# Editing a nanobody against the ATP synthase epsilon subunit

The target was the F1 epsilon subunit of ATP synthase from the Bacteroidota/Chlorobiota group, possibly just one domain of it.

Target sequence: MNIEILTLEKKILSIEAKSVIVPGKNGKFEMLNNHAPIISILDKGTIKVTDINKKEQFVDILGGSIEMFNNKITILAETE

Starting nanobody: QVQLVESGGGLVQAGGSLRLSCAASGFTFNLWAMAWFRRAPGKEREFVAAIVLSTDSPFYTDSVKGRFTISRDHAKNTVSLQMNSLRPEDTAVYYCATLGRFTHEKYWGQGTRVTVSA

Folding the sequences together gives this model.
């Protein structure tokens, strides 16, 4: 699945991913391929992206949102 | 024509309050969020607060949590930043900003100056 992580100033990440774990309002949750369309609130915490080669990347955020639409995940967030 | 116009800046003593407003006009598409950034003298622009427009969900940088409140007036298409317990380090030009939800085009206002005196 394709994932993008954006701030108001820049694109942080755009890759093909196996999964993403995000800091949801009620704790961490994982997005996998073929999820139904969803919009969710993200709290302060760490996004973990696992690519198709099992490489992990971490992005610390202050908050934001995650959307699944047309088999694409878009995370809109702010960092620092 | 897309415009963001900030207002409400000024001079205030430490411990005081100010309320900033940002009026958005000319938008014909969905926006992701309305946000406030600030630039202090000699420093880079930094994130202050945002409200996600689809969920009315606010979030803040750590240094303003509990002191600043971002809110949205759906009727007037405005976003406000209530700033309480102001400190000298809050002195900055405050900018309103937004991003097109699907287009990801960036929009910035001209800024409003806030000066907090000791």
């Amino acid at each position: 699945m394709n994932i993008e992580i954006l701030t108001l100033e820049k694109k942080i990440l755009s890759i093909e991913a196996k999964s993403v774990i995000v800091p949801g309002k009620n704790g961490k949750f994982e997005m996998l391929n073929n999820h139904a369309p969803i919009i969710s609130i993200l709290d302060k915490g760490t996004i973990k992206v696992t690519d198709i080669n099992k490489k992990e990347q971490f992005v610390d955020i202050l908050g934001g949102s995650i959307e699944m639409f047309n088999n694409k995940i878009t995370i809109l967030a702010e960092t620092e | 024509q897309v415009q963001l116009v900030e207002s409400g800046g000024g001079l205030v003593q430490a411990g005081g309050s100010l309320r900033l407003s940002c009026a958005a006009s000319g938008f014909t598409f969905n926006l992701w969020a309305m946000a406030w950034f600030r630039r202090a003298p000699g420093k880079e622009r930094e994130f202050v607060a945002a409200i996600v427009l689809s969920t009315d969900s606010p979030f803040y940088t750590d240094s303003v949590k509990g002191r600043f409140t971002i809110s949205r007036d759906h009727a007037k298409n405005t976003v406000s930043l209530q700033m309480n317990s102001l400190r000298p380090e809050d002195t900055a030009v405050y900018y309103c900003a937004t991003l097109g939800r699907f287009t990801h085009e960036k929009y910035w206002g001209q800024g409003t100056r806030v000066t907090v005196s000791a």

The site combined a surface of strands with neighboring loops. On the target's strands, hydrophobic Leu6, Ile41, Leu62 and Leu76 accompanied small Gly63, Gly64 and Ser65 and acidic Glu67 and Glu78. Its loops contributed Leu8, Glu9 and Lys44. The nanobody met this surface with its framework as well as its binding loops, CDR1, CDR2 and CDR3. Residues are numbered sequentially along each chain, without an antibody numbering scheme.

All structures and binding changes here come from a model's predictions, and none was measured. Each round edited the best sequence so far, called the working design.

## Round 1: F59Y and L99H

Together, F59Y and L99H came out far behind in the prediction. The binder's Phe59, in CDR2, had rested on target Leu62, Gly63, Gly64 and Glu78, while its Leu99, in CDR3, lay against target Leu8. Both edits added polarity where it may be costly to bury, but the variant could not be placed reliably, so the cause stayed uncertain.

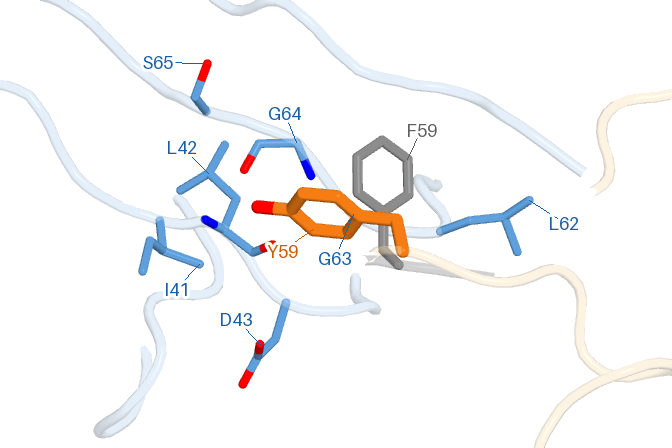
F59Y laid onto the earlier pose, with the old side chain gray, the new one orange, and target residues including Leu62, Gly63 and Gly64 blue. These views use one predicted model apiece and draw its polar contacts as dashes; the text follows the consensus of the predictions, so the two can differ.

## Round 2: F59Y and F102L

Pairing F59Y with F102L was computed to be strongly unfavorable. The binder's Phe102, in CDR3, had made no consistent contact, which casts suspicion on the added hydroxyl at position 59. However, Phe102 might have supported its own loop, and there was no dependable structure to settle the matter.

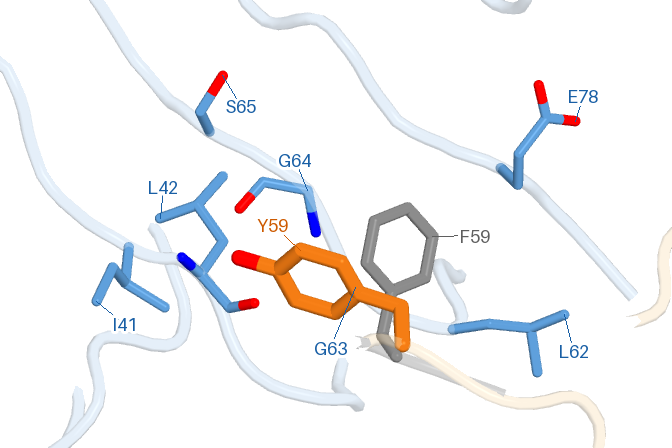
F59Y overlaid on the earlier pose, near target Leu62, Gly63, Gly64 and Glu78.

## Round 3: L99I and R101K

The CDR3 edits L99I and R101K fell well behind in the prediction. The binder's Arg101 had formed a salt bridge with target Glu67. Lysine keeps the charge but lacks arginine's broad hydrogen-bonding group, while isoleucine reshapes the side chain facing target Leu8. Either could have mattered, and the binding arrangement was left unresolved.

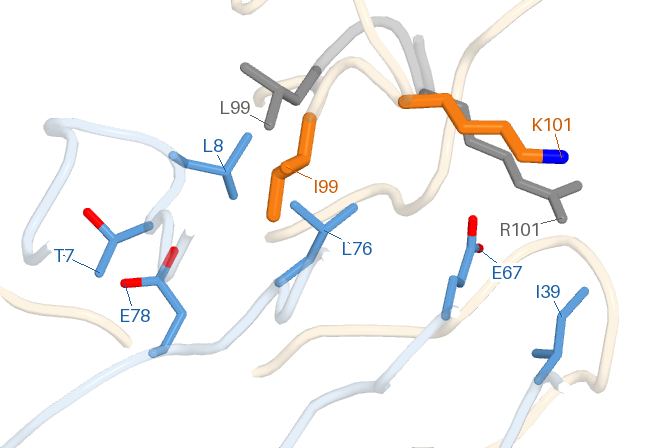
L99I and R101K on the earlier pose, with target Leu8, Glu67 and Leu76.

## Round 4: L99I

On its own, L99I was computed to be highly unfavorable. No convincing complex emerged. Isoleucine branches closer to the backbone than leucine, and the starting design may have been unable to absorb that change beside target Leu8. It remained the working design.

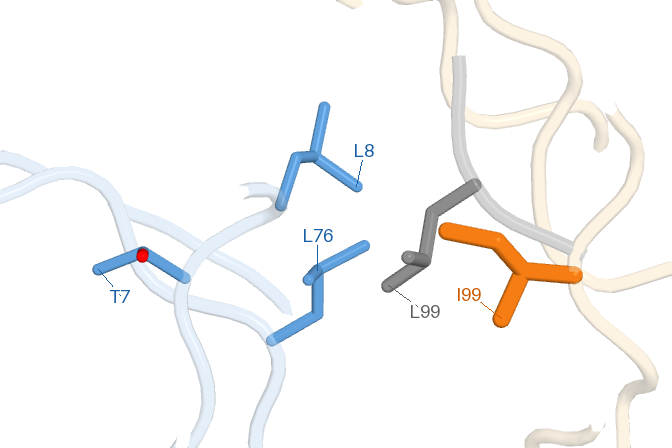
L99I beside target Thr7, Leu8 and Leu76.

## Round 5: G100D and K106R

With G100D and K106R, both in CDR3, the nanobody came out far ahead in the prediction. Its Lys106 had lain against target Leu8 and Glu9, hydrogen bonding to the Glu9 backbone. Arg106 instead bonded to the backbone of target Thr7, Leu8 and Lys10 and extended its packing to Lys10. The binder's Trp32 also gained contact with target Gly64.

Arginine can donate hydrogen bonds in several directions, which plausibly suits a loop's exposed carbonyls. Binder Asp100, like the glycine before it, had no lasting contact, but it may have stiffened CDR3, so the credit cannot be divided. Both edits entered the working design.

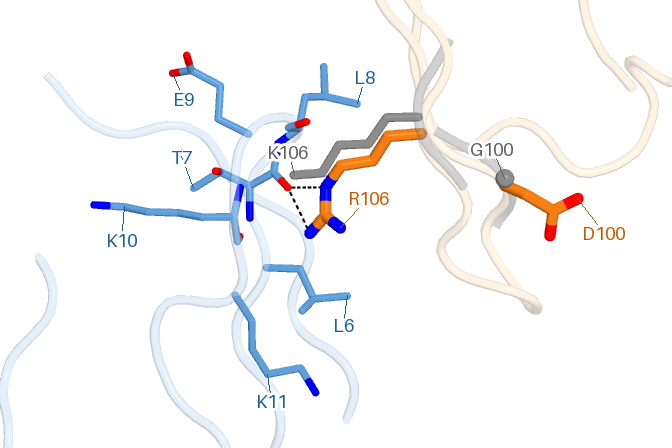
K106R and G100D with the target stretch from Leu6 to Lys11.

## Round 6: W32Y and F102I

The prediction put W32Y with F102I far behind the new working design. The binder's Trp32, in CDR1, had spanned target Leu8, Gly64, Leu76 and Ala77 and hydrogen bonded to Ser65. A smaller ring may not cover that patch, although the variant's placement was unreliable and an indirect effect of replacing binder Phe102 remained possible.

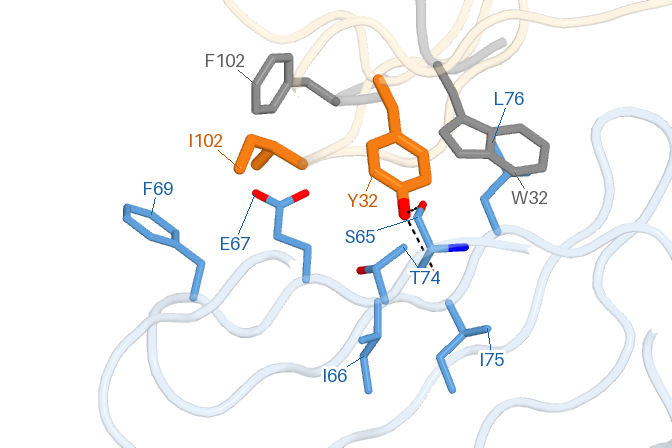
W32Y and F102I with target Ser65, Glu67, Thr74 and Leu76.

## Round 7: T98Q and R101Y

T98Q and R101Y were computed to be very unfavorable as a pair. In CDR3, Thr98 had only grazed target Leu8, and glutamine may have needed more room. Tyrosine at binder position 101 removed the positive charge facing target Glu67. The model offered no trustworthy complex in which to examine either effect.

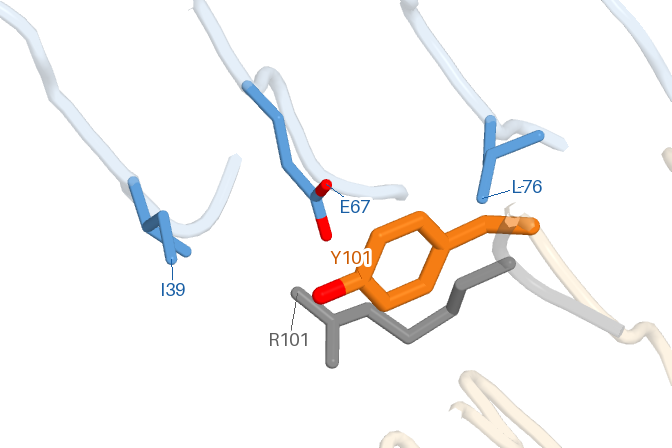
R101Y superimposed on the earlier pose, near target Ile39, Glu67 and Leu76.

## Round 8: A97D

The single edit A97D landed far behind in the prediction. The binder's Ala97, at the base of CDR3, had just brushed target Leu8. No clear binding mode was found, but a larger, charged side chain probably fits poorly so close to a hydrophobic leucine.

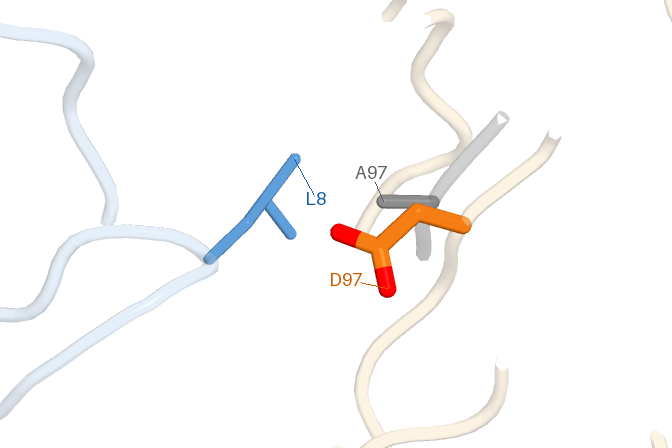
A97D next to target Leu8.

## Round 9: A97L

A97L was computed to be unfavorable. The new leucine did press against target Leu8, but the binder's Trp32 lost target Leu8, Gly64 and Ala77, instead touching Leu6 and Glu67 and hydrogen bonding to the latter. Extra bulk at binder position 97 seems to have improved local packing at the expense of a better arrangement nearby.

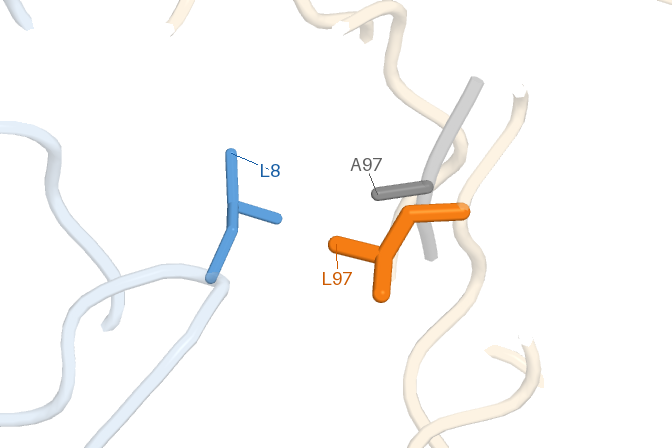
A97L alongside target Leu8.

## Round 10: F59L and L99W

Combining F59L with L99W left the variant a long way behind in the prediction. The binder lost a flat ring over target Gly63 and Gly64, where the absence of side chains lets a ring approach the backbone. Its Leu99, by now touching target Leu8 and Leu76, became much bulkier. Lost coverage and crowding are both plausible, though no reliable structure showed either.

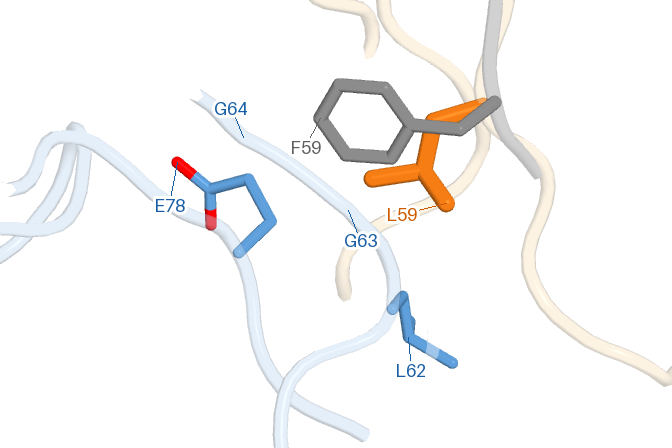
F59L placed on the earlier pose, with target Leu62, Gly63, Gly64 and Glu78.

## Round 11: W32Y

Tested alone, W32Y came out behind in the prediction. Tyrosine kept contact with target Leu76 and reached Glu67 and Thr74, but gave up Leu8, Gly64, Ala77 and the hydrogen bond to Ser65. The effects spread: binder Phe59 lost target Leu62, and binder Leu99 lost target Leu8 and Leu76. New contacts from binder Ala35 to target Leu8 and from binder Val52 to target Ser65 apparently did not compensate.

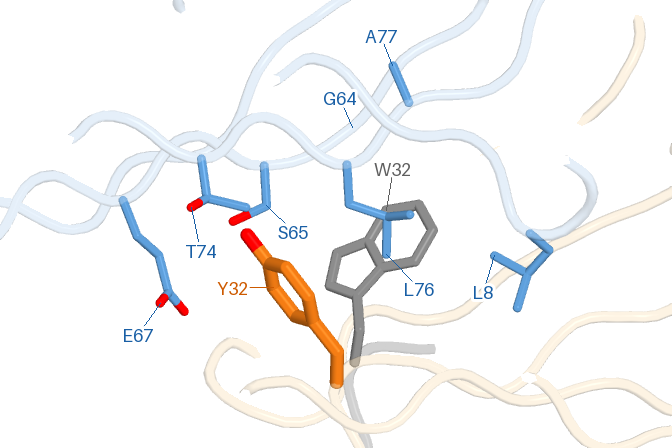
W32Y among target Leu8, Ser65, Glu67, Thr74 and Leu76.

## Round 12: S54R and L99I

S54R with L99I came out about level in the prediction, and neither was kept. In CDR2, Ser54 had lacked a regular partner, whereas arginine reached target Ile39. Binder Ile99 preserved the contacts with target Leu8 and Leu76, though binder Trp32 lost its hold on Leu8.

L99I had been very costly in round 4. The edits from round 5 may have made the interface more tolerant, or S54R may have offset a loss.

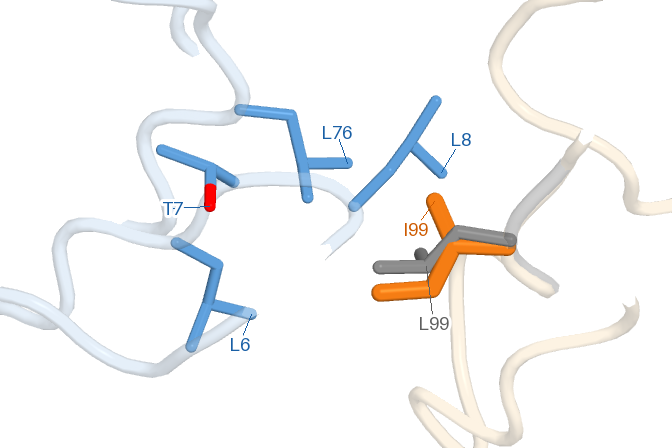
L99I with target Leu6, Thr7, Leu8 and Leu76.

## Round 13: T55L and A97W

T55L and A97W together were computed to be strongly unfavorable. In CDR2, Thr55 had touched target Ile41, and leucine added Ile39 and Ser40. Binder Trp97 sat against target Leu8 and hydrogen bonded to its backbone. Binder Trp32, Phe47 and Val52 picked up target Thr74, Leu8 and Ser65, respectively.

Yet binder Trp32 lost target Leu8, Gly64 and Ala77, just as with A97L. That repetition suggests bulk at position 97 disturbed the fit, although T55L may have contributed.

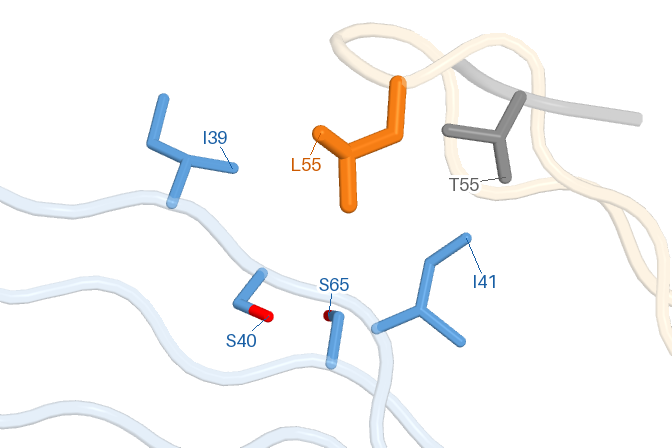
T55L near target Ile39, Ser40, Ile41 and Ser65.

## Round 14: F59Y and A97F

The variant carrying F59Y and A97F finished far behind in the prediction. It combined an extra hydroxyl near the target's Gly63 and Gly64 with a large ring where alanine had skimmed target Leu8. Earlier rounds make both suspect, and the modelled complex was too uncertain to distinguish them.

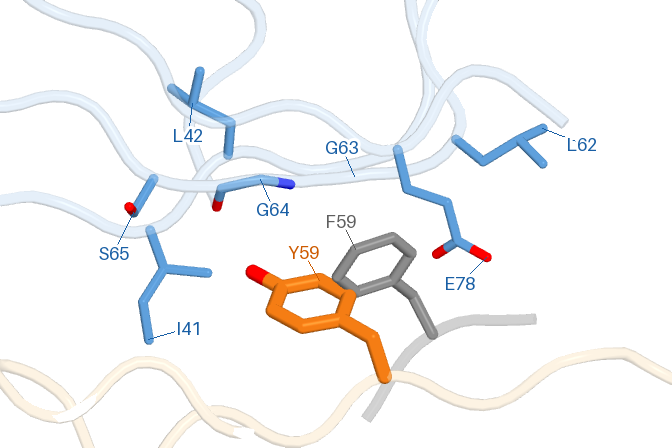
F59Y beside target Ile41, Leu62, Gly63, Gly64 and Glu78.

## Round 15: W32Y and R101H

W32Y plus R101H was computed to be unfavorable by a wide margin. Histidine is shorter than arginine and mostly uncharged at neutral pH, making it an unlikely salt bridge partner for target Glu67. The variant had no well-defined placement, but its larger deficit than W32Y alone suggests that losing binder Arg101 added to the cost.

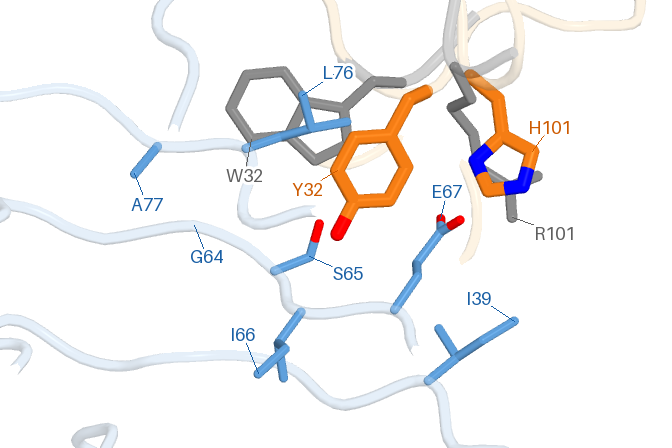
W32Y and R101H mapped onto the earlier pose, with target Ser65, Glu67 and Leu76.

## Round 16: S54I

S54I came out ahead in the prediction and joined the working design. Where the CDR2 serine had made no persistent contact, isoleucine lightly brushed target Ile39. A hydrophobic neighbor may suit that residue, but so faint a contact does not really explain the gain.

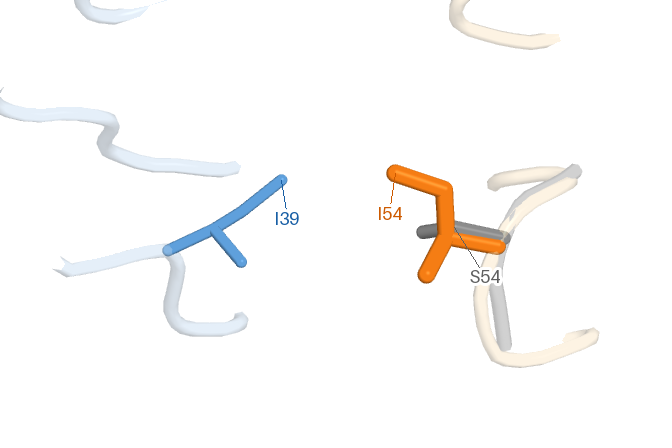
S54I next to target Ile39.

## Round 17: W32V and R101K

The computed effect of W32V with R101K was highly unfavorable. Valine has neither tryptophan's broad surface nor a side-chain donor for target Ser65, and lysine may have altered the pairing with target Glu67. Without a credible binding arrangement or separate tests, their shares stayed unknown.

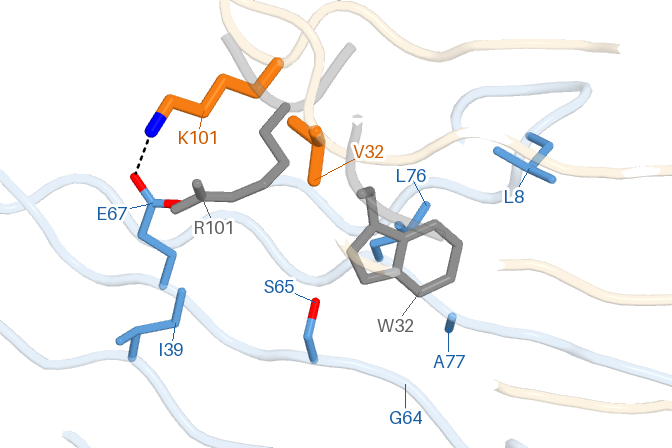
W32V and R101K with target Leu8, Ser65, Glu67 and Leu76.

## The resulting design

The best design came from round 16 and carried S54I, G100D and K106R. It stood far ahead of the start in the prediction, with a confidently modelled interface.

Final nanobody: QVQLVESGGGLVQAGGSLRLSCAASGFTFNLWAMAWFRRAPGKEREFVAAIVLITDSPFYTDSVKGRFTISRDHAKNTVSLQMNSLRPEDTAVYYCATLDRFTHERYWGQGTRVTVSA

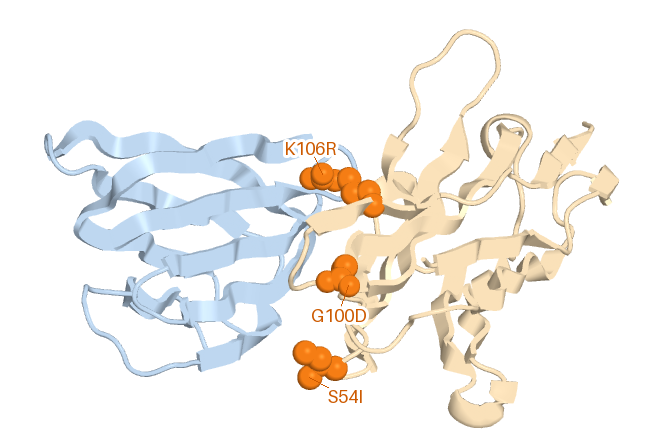
The whole final complex, with the target pale blue, the binder pale orange and side chains that differ from the start as orange spheres.

## What this target wants from a binder

The predictions favor a binder that surrounds the target's Leu8 and Glu9 loop. Binder Leu99 supplied hydrophobic packing, and Arg106 supplied hydrogen bonds to the loop backbone, though its benefit was seen only together with Asp100. In the unedited framework, Phe37 and Trp108 lay against this loop, while Arg45 paired with target Glu9 and, elsewhere, Asp62 paired with target Lys44.

Across the strands, they favor specific aromatic shapes: binder Trp32 covering target Leu76 and bonding to Ser65, and binder Phe59 lying over target Gly63 and Gly64. Binder Arg101 provided the countercharge for target Glu67. Every variant replacing Phe59 or Arg101 fell far behind, although each carried another edit. In CDR2, Val52, Thr55 and Ser57 gathered around target Ile41, and isoleucine was preferred to serine at binder position 54.

The predictions argue against bulk or negative charge at binder position 97 and smaller side chains at 32, and they counsel caution even with conservative edits at 99. Added contacts did not pay off when Trp32 lost its place against target Gly64 and Ala77.